# Shaping a nanobody for a polyketide cyclase family protein

A phenylalanine sits on a loop of this target, the only aromatic residue in a site built mostly from helices and loops. The target is a Burkholderiales protein of the polyketide cyclase / dehydrase and lipid transport family, and the binder is a 120-residue nanobody. The structures are computed, so every effect on binding is a prediction rather than a measurement.

Target sequence: MAYFSHSILLNVGADKAWDALRDVGNLHTRLVRGFVVECEFDGSARLLTFANGVRTTERIVAISESNRRVSWSAISERIAHHNASAQVVPEGPGSCRFIWSVDVLPDSIAPSIEAMVQAGLQSIKLTLEQEGAV

Starting nanobody: QVQLQESGGGLVQAGGSLRLSCAASGRTISDYDVAWFRQTPGKEREFVAAIFGAANLILYADSVKGRLTISRGNAKNTVSLQMNVLKPDDTAVYYCAANDVGDFFGPPYWGQGTQVTVSS

Numbering runs sequentially along each chain. Each variant is built on the best design so far, called the parent sequence.

## 1. Positions 57 and 105

Is Leu57 to Arg in CDR2, with Phe105 to Leu in CDR3, an improvement or a regression in predicted binding? A regression. In the parent, Leu57 rests against the target's Gly34 and Phe35, and Phe105 against its Ser76, Arg78, Ile79 and Ile113. The variant cannot be placed reliably, so contacts cannot tell us which substitution is responsible.

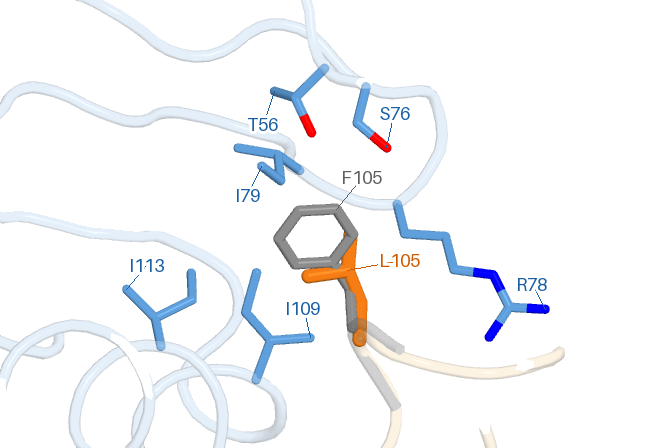
Phe105 to Leu, old side chain gray and new orange, with target residues including Arg78, Ile79 and Ile113 in blue. Here and below, any dashes link polar atoms that lie close in one sampled model; a bond that most other predictions lack is treated as absent in the text.

## 2. Positions 53, 55 and 99

Can Gly53 to Ala and Ala55 to Thr in CDR2, plus Asn99 to Phe in CDR3, out-bind the parent? Yes, by a wide predicted margin, and this becomes the parent sequence.

Neither CDR2 position made steady contact before. Now Thr55 hydrogen-bonds to the backbone of target Ala51, while Ala53 only grazes that loop. Phe99 trades a hydrogen bond to target Ser112 for packing on Ser112 and Ala115, whose small side chains plausibly leave room for a ring. The substitutions share the credit, which comes despite a lost salt bridge between binder Asp62 and target Lys125.

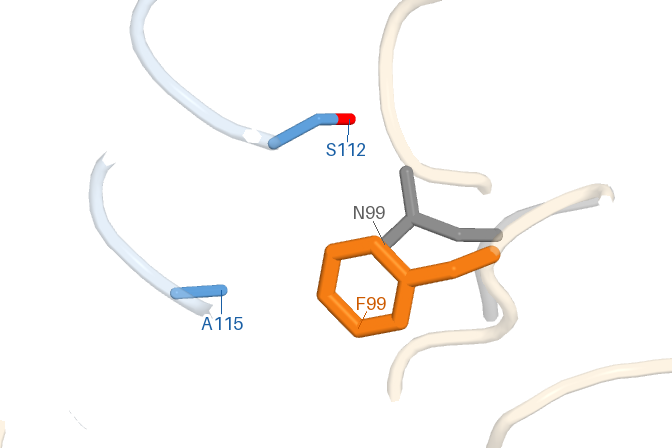
Asn99 to Phe beside target Ser112 and Ala115.

## 3. Positions 34, 55 and 105

What happens to binding with Val34 to Met in CDR1, Thr55 to Pro and Phe105 to Tyr? It is predicted to fall sharply. Binder position 34 makes no steady contact either way. Proline loses the hydrogen bond to target Ala51, and tyrosine exchanges the target's Arg78 and Ile109 for Ala74. Its hydroxyl may suit this greasy patch poorly.

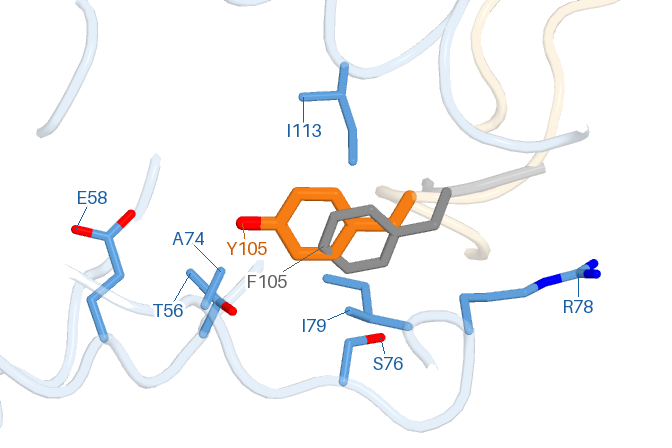
Phe105 to Tyr with target Ala74, Ser76, Ile79 and Ile113.

## 4. Positions 59, 104 and 105

Do Leu59 to Ile in CDR2, with Phe104 to Leu and Phe105 to Leu in CDR3, improve or weaken modeled binding? They improve it, and all are carried forward. Ile59 touches target Phe35 and Ala119 but leaves Ser123. Leu104 keeps target Val54 and loses Met116. Leu105 gives up only target Ser76, so leucine may fit the neighboring isoleucines more comfortably, though the contacts do not clearly explain the gain.

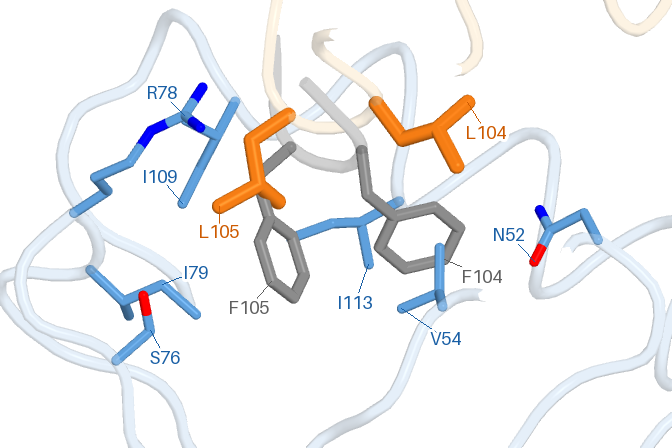
Phe104 to Leu and Phe105 to Leu with target Val54, Arg78, Ile79 and Ile113.

## 5. Positions 57, 103 and 106

Can Leu57 to Val, with Asp103 to Ala and Gly106 to Ser in CDR3, beat the parent sequence? No, it is predicted to fall far short. Val57 no longer reaches target Gly34, and Ala103 cannot form aspartate's salt bridge with target Arg78, a plausible source of the loss. Ser106 preserves the backbone hydrogen bond to target Ser112.

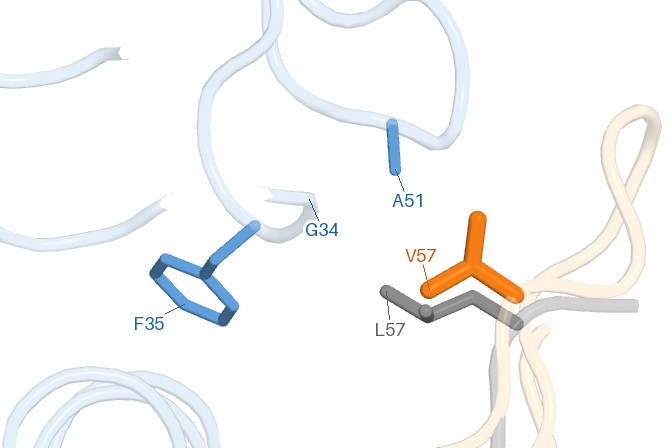
Leu57 to Val near target Gly34, Phe35 and Ala51.

## 6. Positions 59, 103 and 106

How does binding respond to Ile59 to Arg, Asp103 to Gln and Gly106 to Asn? It drops steeply in the prediction, with no dependable pose. Arginine puts a charge where Ile59 met the target's nonpolar Phe35 and Ala119, while glutamine removes the charge paired with its Arg78. Either could hurt.

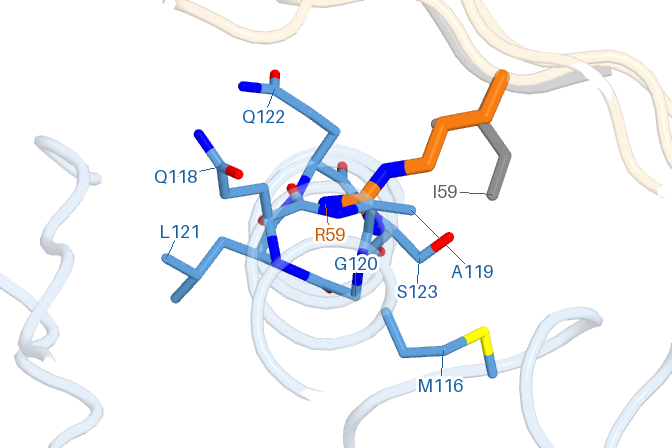
Ile59 to Arg, overlaid on the parent's pose, near target Ala119, Gln122 and Ser123.

## 7. Positions 55, 59 and 104

Are Thr55 to Tyr, Ile59 to Glu and Leu104 to Gln a step forward or back? A long step back for predicted binding. The nanobody shifts. Tyr55 lies against target Phe35 and Ala51 without threonine's hydrogen bond, and Glu59 leaves the nonpolar patch for target Gln118, perhaps because burying a charge is costly. Gln104 still touches target Val54.

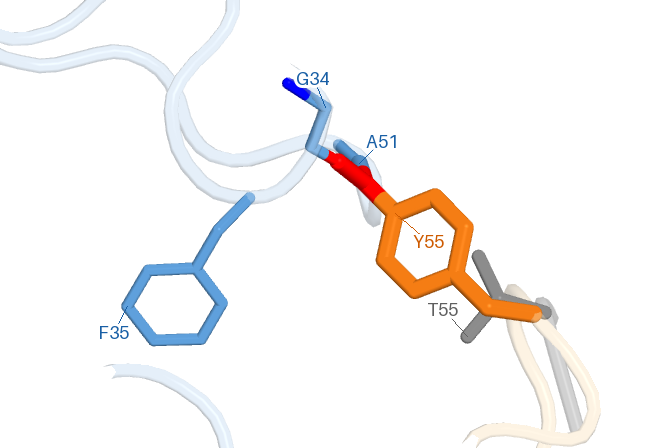
Thr55 to Tyr near target Gly34, Phe35 and Ala51, with the parent overlaid on the new pose.

## 8. Positions 59 and 99

Can Ile59 to Asp with Phe99 to Trp out-bind the parent? No, the prediction is far worse, and no convincing complex emerges. Aspartate seems a poor partner for target Phe35 and Ala119, and tryptophan may be too bulky for phenylalanine's place over target Ser112 and Ala115.

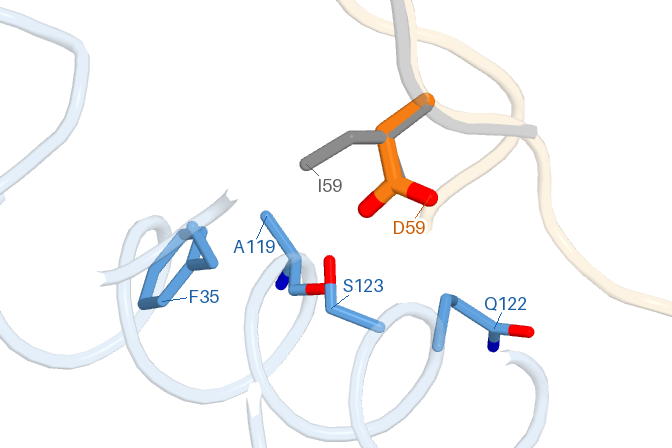
Ile59 to Asp, overlaid on the parent's pose, near target Phe35 and Ala119.

## 9. Positions 99 and 105

What do Phe99 to Asp and Leu105 to Tyr do to binding? It is expected to go down substantially. The pose is uncertain, but both substitutions add polarity where the parent packs nonpolar side chains: Phe99 on target Ala115, and Leu105 among the target's Ile79, Ile109 and Ile113.

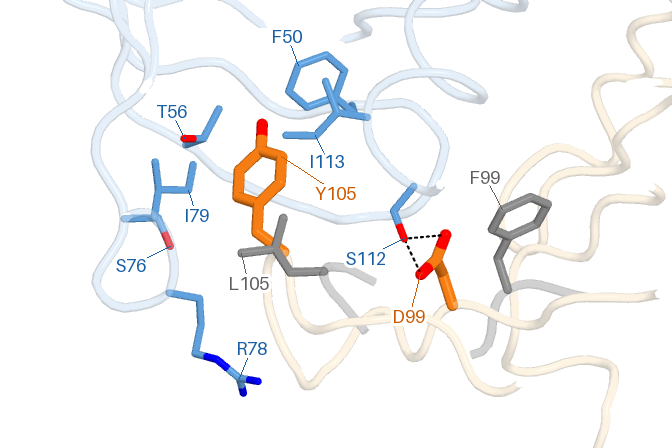
Leu105 to Tyr and Phe99 to Asp with target Ile79, Ser112 and Ile113.

## 10. Positions 55, 103 and 104

Is combining Thr55 to Arg, Asp103 to Lys and Leu104 to Ile an improvement or a regression? A large predicted regression. Arg55 loses the hydrogen bond to target Ala51 and merely brushes Gly34. Lys103 breaks the salt bridge to target Arg78, which probably repels it, and Ile104 moves from the target's Val54 to that arginine.

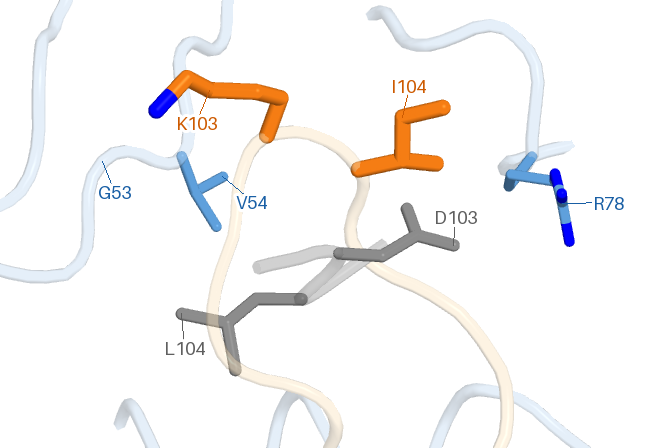
Leu104 to Ile and Asp103 to Lys near target Val54 and Arg78, with the parent overlaid on the new pose.

## 11. Positions 99, 105 and 106

Can Phe99 to Asn, Leu105 to Phe and Gly106 to Asp outdo the parent sequence? No, computed binding is much weaker, with no trustworthy pose. Restoring asparagine removes the ring from target Ser112 and Ala115, and Asp106 may crowd the helix that glycine approaches through its backbone.

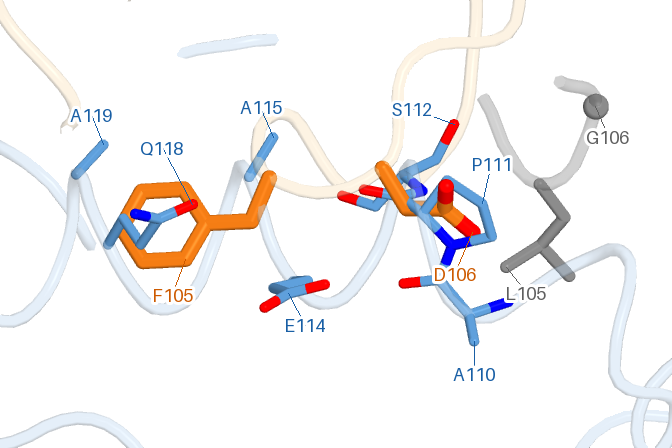
Leu105 to Phe and Gly106 to Asp, overlaid on the parent's pose, with target Pro111, Ser112 and Ala115.

## 12. Positions 33 and 107

Where does binding go with Asp33 to Trp in CDR1 and Pro107 to Lys in CDR3? Far down, the model predicts. Trp33 reaches target Ala115 and Met116 but sacrifices aspartate's hydrogen bond to target Asn52. Position 107 only skims target Ser112 either way, though losing proline could loosen CDR3.

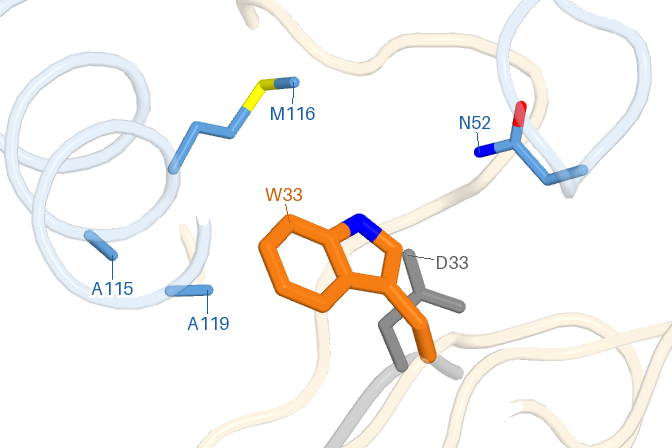
Asp33 to Trp with target Asn52, Ala115 and Met116.

## 13. Positions 55 and 99

Do Thr55 to Phe and Phe99 to Glu help or harm predicted binding? They harm it greatly, and the binder's placement is unresolved. Phe55 lacks a hydroxyl to offer the backbone of target Ala51, and Glu99 puts a charge where a ring covered the target helix. Both could contribute.

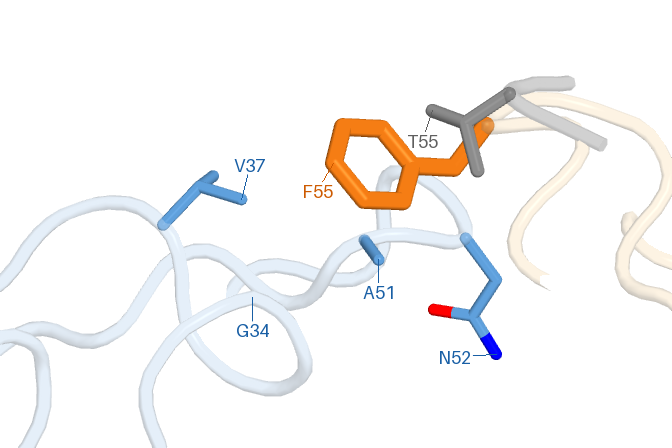
Thr55 to Phe, overlaid on the parent's pose, near target Ala51 and Asn52.

## 14. Positions 59 and 104

Can Ile59 to Leu and Leu104 to Phe out-bind the parent? Yes, they are predicted to, giving a new parent sequence. Leu59 regains target Ser123 and Phe104 regains target Met116, suggesting that the original side chains fill these spots better.

This design differs from variant 2 only by Phe105 to Leu, which isolates that substitution as favorable here. It also points to Arg57 as the likelier problem in variant 1.

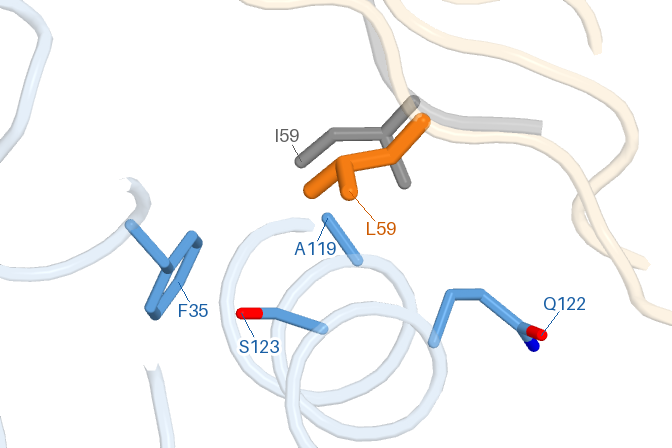
Ile59 to Leu with target Phe35, Ala119 and Ser123.

## 15. Positions 52, 105 and 106

What happens with Phe52 to Ile in CDR2, Leu105 to Val and Gly106 to Asp? Predicted binding falls a long way. Phe52 spans the target's Phe35, Asn52, Met116 and Ala119, whereas isoleucine keeps only Phe35. Val105 retains target Arg78 but seems too short to reach the isoleucines. Asp106 maintains the backbone bond to target Ser112, while binder Asp33 loses target Asn52.

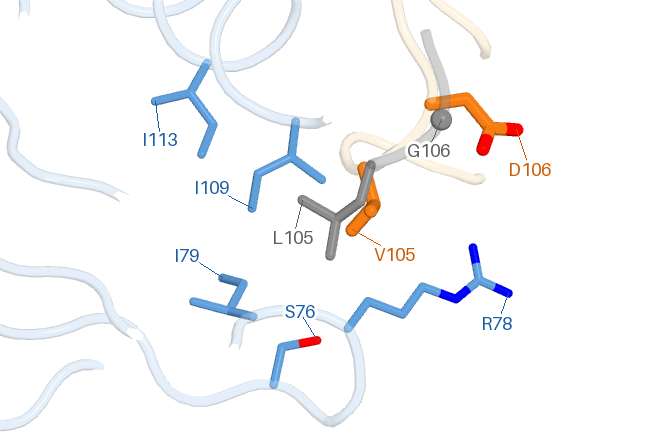
Leu105 to Val and Gly106 to Asp with target Arg78, Ile79, Ile109 and Ile113.

## What this target wants

The best design overall is variant 14, predicted to bind far better than the start. It carries Gly53 to Ala, Ala55 to Thr, Asn99 to Phe and Phe105 to Leu.

Final sequence: QVQLQESGGGLVQAGGSLRLSCAASGRTISDYDVAWFRQTPGKEREFVAAIFAATNLILYADSVKGRLTISRGNAKNTVSLQMNVLKPDDTAVYYCAAFDVGDFLGPPYWGQGTQVTVSS

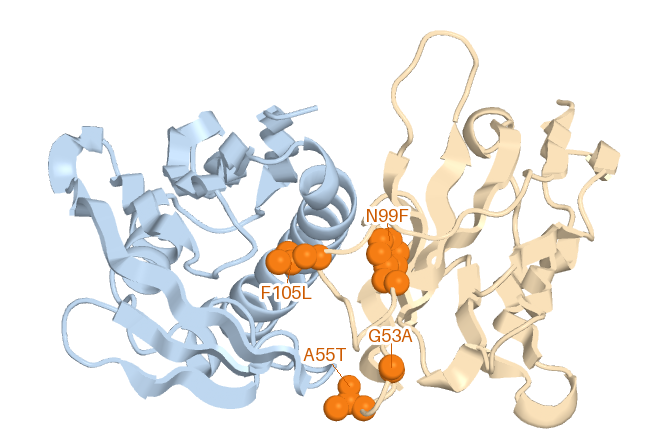
The final complex, target pale blue and binder pale orange, with side chains that differ from the start as orange spheres.

The predictions favor a well-fitted hydrophobic face: Phe52, Leu57 and Leu59 around target Phe35, Phe99 over target Ser112 and Ala115, Phe104 between target Val54 and Met116, and Leu105 among the target's isoleucines. They also favor specific polar links, from the binder's Asp33, Thr55, Asp103 and Gly106 backbone to the target's Asn52, Ala51 backbone, Arg78 and Ser112, respectively.

Because substitutions came in groups, individual blame is tentative. Still, the models argue against charges at binder positions 57, 59 and 99, tyrosine or valine at 105, replacing Gly106, and giving up either the hydrogen bond at 55 or the negative charge at 103.